# Fitting a minibinder to the helical face of a DUF465 protein

A phenylalanine sat near the middle of the binding site on the DUF465 domain-containing protein from Hyphomicrobiales, among a mix of nonpolar and charged side chains. The starting design, a 63-residue minibinder, covered it with two helices joined by a loop.

Target sequence: MNTMRPGGRAPPERPGNRAGGPCQAFEGTRVADQEQAELRLQLARLRQEHMDFDLAINAMESTGCDRLAVQRMKKKKLAIKDRLQDIEDQVIPDLTA

Starting binder sequence: MPDERDLRSKRELLQDVKELREVFVENLSGLSGGVRAGIVARLNRTVANLERLIAAQEARIAQ

Structure prediction before any mutation:
């Protein structure tokens, strides 16, 4: 009754395998895989914080904070973004989150 | 060595985050103290986590 559907348009009416029992395949994580997974977590967290830094920098600019300091913060924020991209290309080259 | 390239990239990211932290600390006059503390705490946590990851990789390479 639970059939694979091309296109995935119809909602599944059958119990999900997640609810019916554990179907997760757990492969043992190697040491290098654990380090990579931890790095991905830190990169994702830093990307989220990068958006918060944008808001903070814009608020500082609006209140008349030193323009040179604001420019330095913007440049460093962009450098971190570029570095994050470079590291992701090395560690998770084909992964689309 | 692939590990050496990966380690260098992580060290460079750590340095960039540390430098951003310094600029924020020096220039947070336009933000409320709670927002400042939150940003600095997040940067400190990221620095500590990157330092831990780098140290673990350094120990593995030294074996």
């Amino acid at each position: 009754m639970n059939t694979m559907r091309p296109g995935g348009r119809a909602p599944p009416e059958r119990p999900g395998n997640r609810a019916g029992g554990p179907c997760q395949a757990f492969e043992g994580t190697r040491v290098a895989d654990q380090e990579q997974a931890e790095l991905r977590l830190q990169l994702a967290r830093l990307r989220q914080e990068h958006m918060d830094f944008d808001l903070a920098i814009n608020a500082m600019e609006s209140t008349g904070c030193d323009r040179l300091a604001v420019q330095r913060m913007k440049k460093k924020k962009l450098a971190i973004k570029d570095r994050l991209q470079d590291i992701e290309d090395q560690v998770i080259p084909d992964l689309t989150a | 060595m692939p590990d050496e390239r990966d380690l260098r990239s992580k060290r460079e990211l750590l340095q960039d985050v540390k430098e951003l932290r310094e600029v924020f600390v020096e220039n947070l006059s336009g933000l409320s103290g709670g927002v400042r503390a939150g940003i600095v705490a997040r940067l400190n946590r990221t620095v500590a986590n990157l330092e831990r990851l780098i140290a673990a990789q350094e120990a593995r390479i030294a074996q």

All structures and binding effects here were computed, and it would take experiments to confirm them. Each variant was compared with its parent, the best design up to that point, and every substitution was in the binder.

## Charged contacts along both helices

R42P and R45G, both in helix 2, were expected to leave binding about the same. Binder R42 had rested against target E49, which proline only grazed. Binder R45 had sat near the target's own R45, and glycine removed that pairing of like charges. Proline and glycine both tend to destabilize helices, so relief from repulsion may have offset a structural cost. Neither was kept.

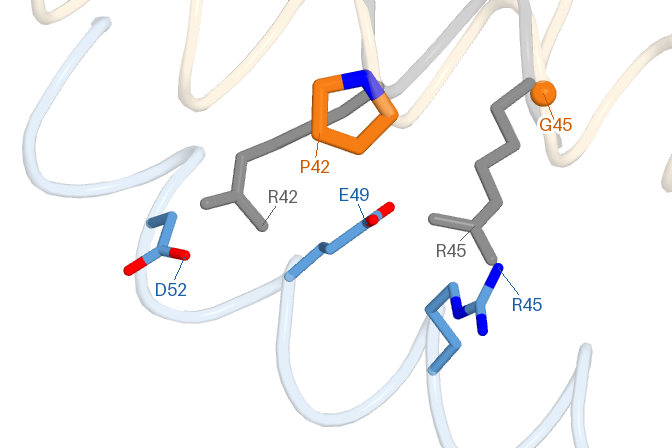
R42P and R45G are shown with target R45, E49 and D52, with old side chains in gray, new ones in orange and target residues in blue. Dashes in these pictures mark polar contacts in a single prediction; the description keeps to bonds found in a majority of the models.

With D16K and G30S, the design was expected to be a far weaker binder, and the pair was dropped. Binder D16 in helix 1 had formed a salt bridge with target R83, while G30 in the loop had only brushed target T63. The variant could not be placed reliably on the target. A plausible cause was that lysine brought positive charge toward target K76 and R83, although the loop substitution may have contributed.

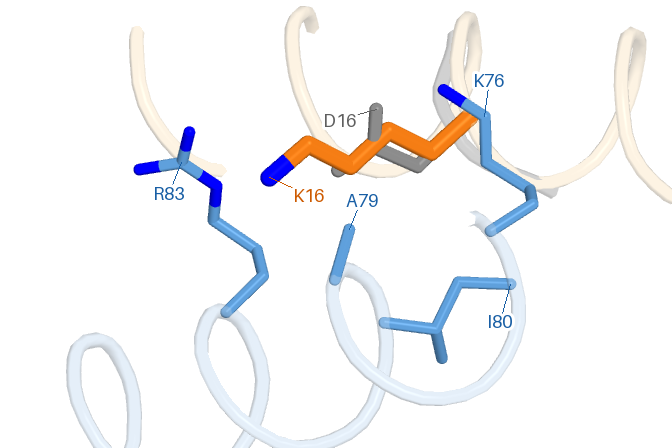
D16K, laid onto the parent's pose, is shown with target K76, A79, I80 and R83.

R52E with R60K was expected to make a weaker binder. The two helix 2 arginines had formed salt bridges with target E38 and E35, respectively. Lysine preserved the charge at position 60, whereas glutamate reversed it at 52, so repulsion from target E38 was a reasonable suspect. There was no dependable model of the complex to check this against, and the starting design remained the parent.

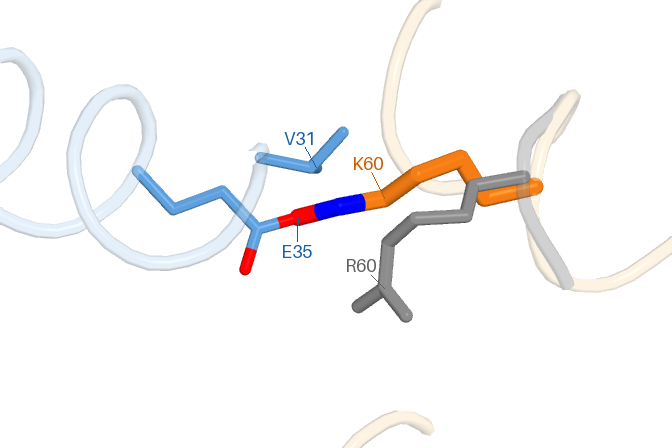
R60K is shown beside target V31 and E35.

## The nonpolar patch around target F53

The variant carrying L20F and V23I in helix 1 was expected to be a stronger binder. Binder L20 had lain against target F53, K76 and I80. Phenylalanine kept F53 and K76, gave up I80, and reached A56, I57 and M73. At binder position 23, isoleucine retained valine's contacts with target R72 and M73 and added A69. Nearby, binder L31 shifted from target M60 toward A59 and T63.

The larger side chains probably covered this nonpolar patch more fully, with the new ring well suited to its aromatic and methionine neighbors. Their separate contributions could not be told apart, and both were carried forward.

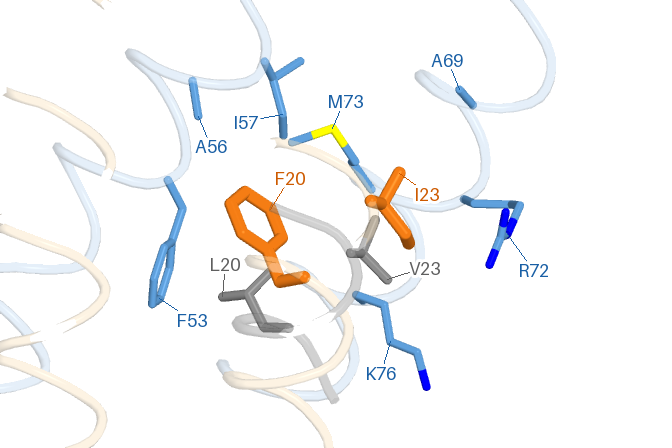
L20F and V23I are shown among target F53, A56, I57, A69, R72, M73 and K76.

Combining L31F with L43R gave what was expected to be a much weaker binder. In the parent, loop residue L31 had leaned on target A59 and T63, and L43 in helix 2 had met target F53. No trustworthy bound arrangement emerged for the variant. Arginine may have forced a charge into a nonpolar contact, or phenylalanine may have crowded the loop. Both leucines stayed.

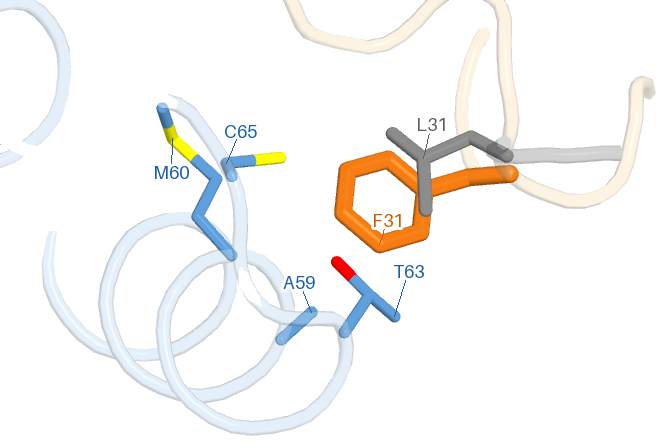
L31F is shown with target A59, M60, T63 and C65.

## The flanks of the patch

N49E and R52Y in helix 2 were expected to make no real difference. In this parent, binder N49 had hydrogen-bonded to target E49, and binder R52 had lain near target R45. Glutamate replaced the hydrogen bond with a pairing of negative charges, while tyrosine removed a pairing of positive ones and only skimmed target Q42. The effects may have cancelled, and the parent was retained.

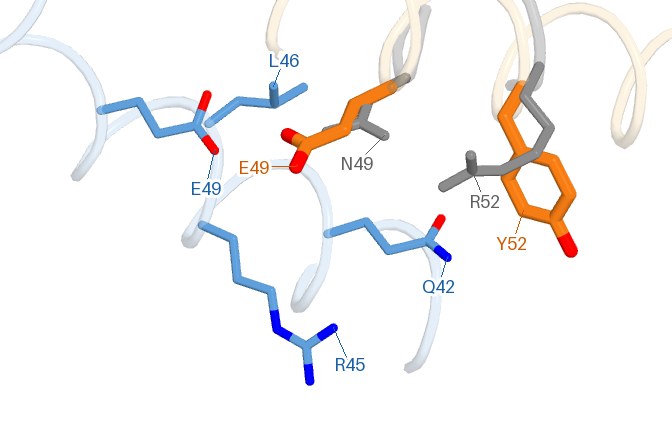
N49E and R52Y are shown opposite target Q42, R45, L46 and E49.

D16I and L28S together were expected to yield a stronger binder. Binder D16 had formed salt bridges with target K76 and R83 and touched I80. Isoleucine gave up those bridges and settled against K76, A79 and I80. In the loop, binder L28 had made no consistent target contact, and serine came only lightly against target M60.

The surface facing position 16 seemed to suit a hydrocarbon side chain despite the nearby charges, since alanine, isoleucine and the stem of a lysine all offer nonpolar surface. A contribution from the loop could not be excluded. Both substitutions entered the parent.

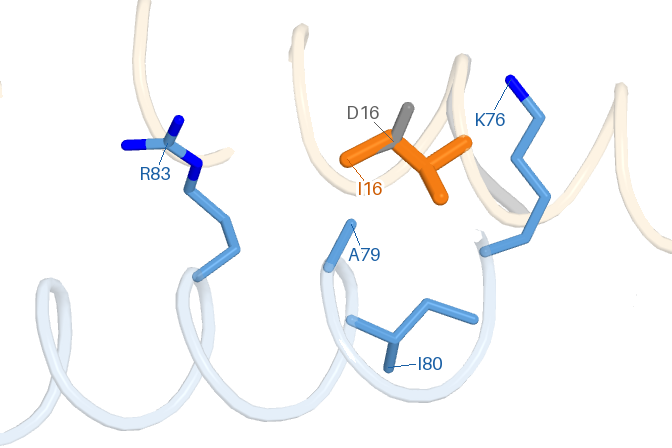
D16I is shown with target K76, A79, I80 and R83.

For E12M with R60K, the expectation was a binder of similar strength. Methionine traded binder E12's salt bridge with target R83 for packing against the same residue. At position 60, where arginine had by then barely reached target E35, lysine formed a salt bridge with it. Neither bridge appeared decisive, and the pair was not adopted.

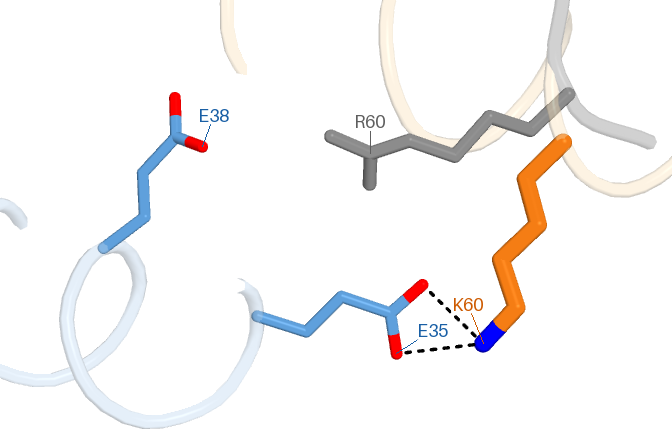
R60K is shown near target E35 and E38.

Pairing E19D with R60K was also expected to leave binding essentially unchanged. The shorter aspartate preserved both the packing and the salt bridge between binder position 19 and target K76, while binder K60 rested on target E35. Both substitutions conserved charge, which probably explained the lack of effect. The parent stood.

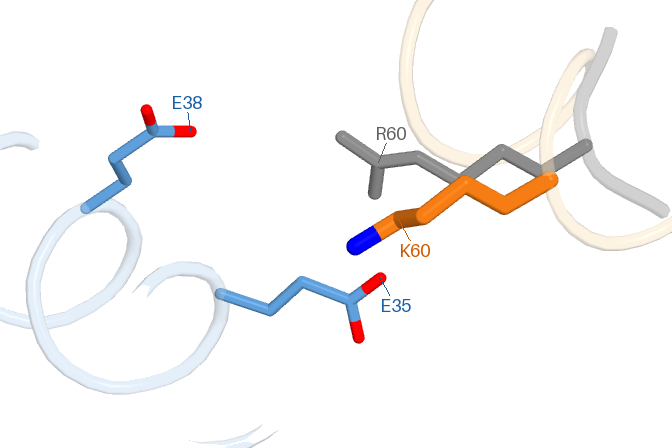
R60K is shown with target residues E35 and E38.

I16L alone was expected to bind about as well as the parent. Leucine held on to target A79 and I80 but lost K76, and elsewhere binder D6 picked up target Q90. The position apparently accepted either branching pattern in an aliphatic side chain of this size. Isoleucine was retained.

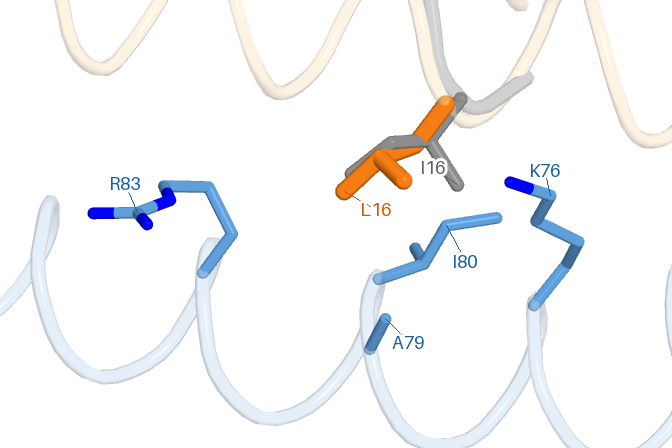
I16L is shown against target K76, A79, I80 and R83.

The I23Q and R60K variant was expected to be neither a stronger nor a weaker binder. Binder I23 had contacted target A69, R72, M73 and K76, of which glutamine kept only M73. Meanwhile, binder K60 formed a salt bridge with target E35, and binder N27 reached target C65. Either these gains compensated, or the packing at position 23 mattered little. Neither substitution went forward.

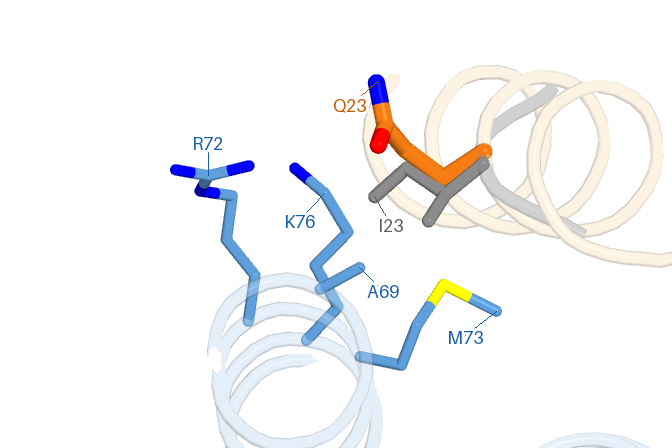
I23Q is shown with target A69, R72, M73 and K76.

## The middle of the site, around target E49 and F53

With L50Y in helix 2, the design was expected to be a far stronger binder. Leucine had touched target L46, whereas tyrosine lay against target E49 and hydrogen-bonded to it. Helix 1 adjusted too: binder L13 gained target L46 and I16 gained F53, while they lost I80 and A79, respectively. Binder S9 also lost its hydrogen bond to target Q90.

Because it was made alone, this substitution could be credited with the gain. Tyrosine probably suited the spot because its ring could cover the glutamate's carbon stem while its hydroxyl offered a polar partner. It became part of the parent.

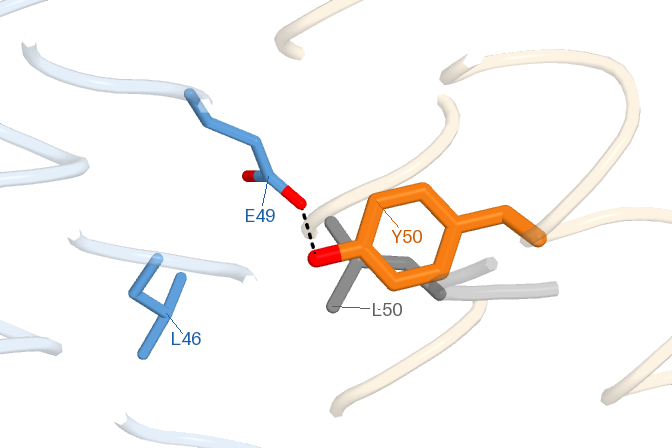
L50Y is shown beside target L46 and E49.

F20D with G30T was expected to produce a far weaker binder and was discarded. Binder F20 had spanned target F53, A56, I57, M73 and K76, while G30 had made only glancing contact with target T63. The variant's position on the target was left uncertain. Swapping a large ring for a small, charged group that is costly to bury was the likeliest cause. However, both variants that replaced G30 fared badly, so the loop may also have needed its glycine.

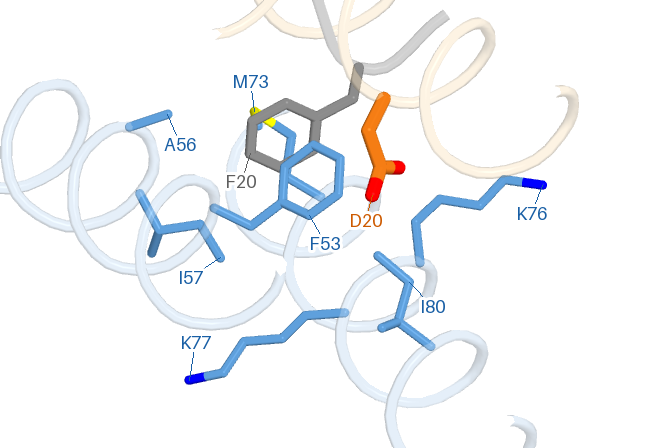
F20D is shown among target F53, A56, I57, M73, K76, K77 and I80.

I16F on its own was expected to make a weaker binder. Binder I16 had fitted against target F53, K76 and I80. Phenylalanine kept K76 and touched A79, but lost F53 and I80. Since leucine had been tolerated here, the trouble was probably the size and flat shape of the ring. The parent kept isoleucine.

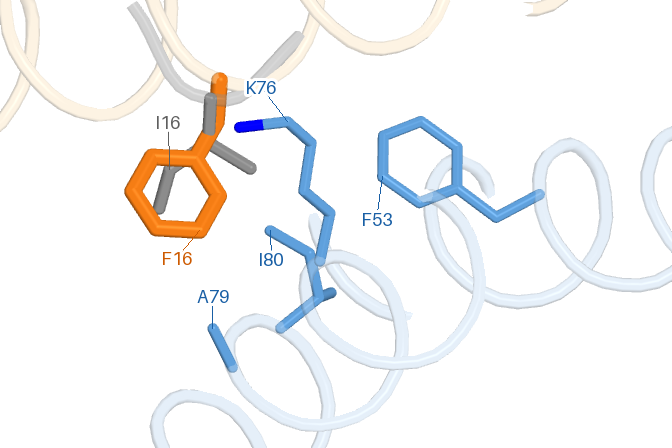
I16F is shown with target F53, K76, A79 and I80.

## The outer turns of helix 1

S9T brought no appreciable change in expected binding. Binder S9 had hydrogen-bonded to target R83 in this parent, and threonine packed against that arginine instead. A hydrogen bond at the rim of an interface competes with water, which may be why it was easy to trade. Serine stayed.

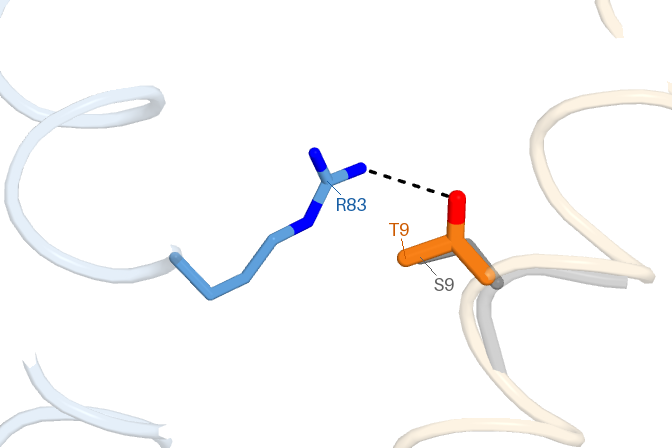
S9T is shown next to target R83.

The I23E variant was expected to be a comparable binder to its parent. Glutamate lost isoleucine's contact with target A69, but still lay along R72 and M73 and added a salt bridge to R72. As with glutamine, this suggested a tolerant position at the edge of the patch. The substitution was not kept.

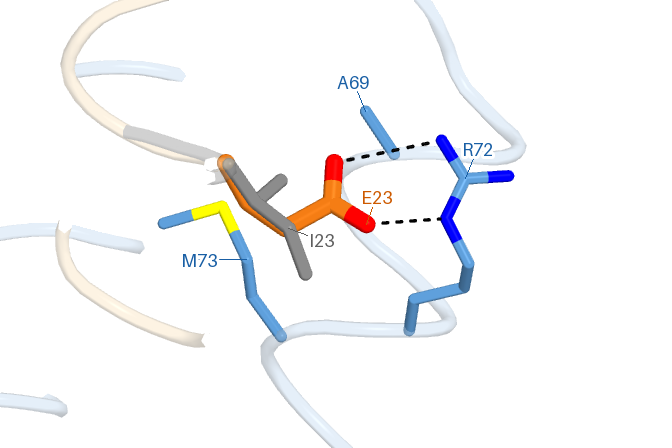
I23E is shown with target A69, R72 and M73.

## The interface as a whole

The best design carried D16I, L20F, V23I, L28S and L50Y. It was expected to be a far stronger binder than the starting design, and its interface was predicted with confidence.

Final binder sequence: MPDERDLRSKRELLQIVKEFREIFVENSSGLSGGVRAGIVARLNRTVANYERLIAAQEARIAQ

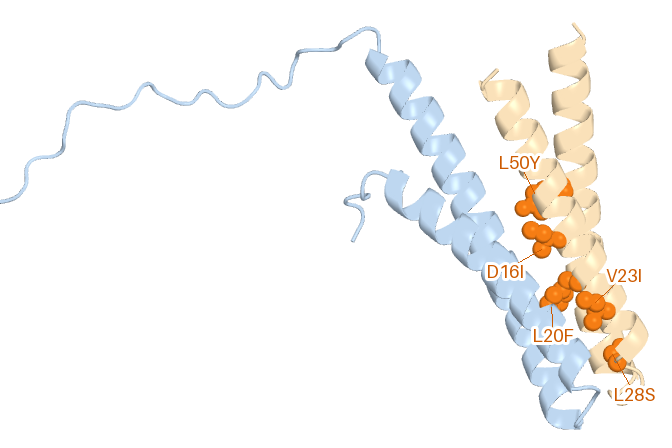
The whole final complex is shown with the target in pale blue, the binder in pale orange and the side chains that differ from the start as orange spheres.

The predictions favored a nonpolar center around target F53, with phenylalanine at binder position 20 and a medium aliphatic side chain, isoleucine or leucine, at 16. Binder L13, V17, F24, L31, I39 and L43 completed that face. The clearest single preference was for tyrosine at 50, packed against and hydrogen-bonded to target E49. The rim was more permissive: binder position 23 accepted isoleucine, glutamine or glutamate, 19 took either acid opposite target K76, and 9, 12 and 60 tolerated the alternatives tried.

The predictions disfavored phenylalanine at binder position 16. Less certainly, because the substitutions came in pairs, they also argued against positive charge at 16, charged residues at 20 or 43, an acid at 52, a bulky ring at 31 and replacing the loop glycine at 30.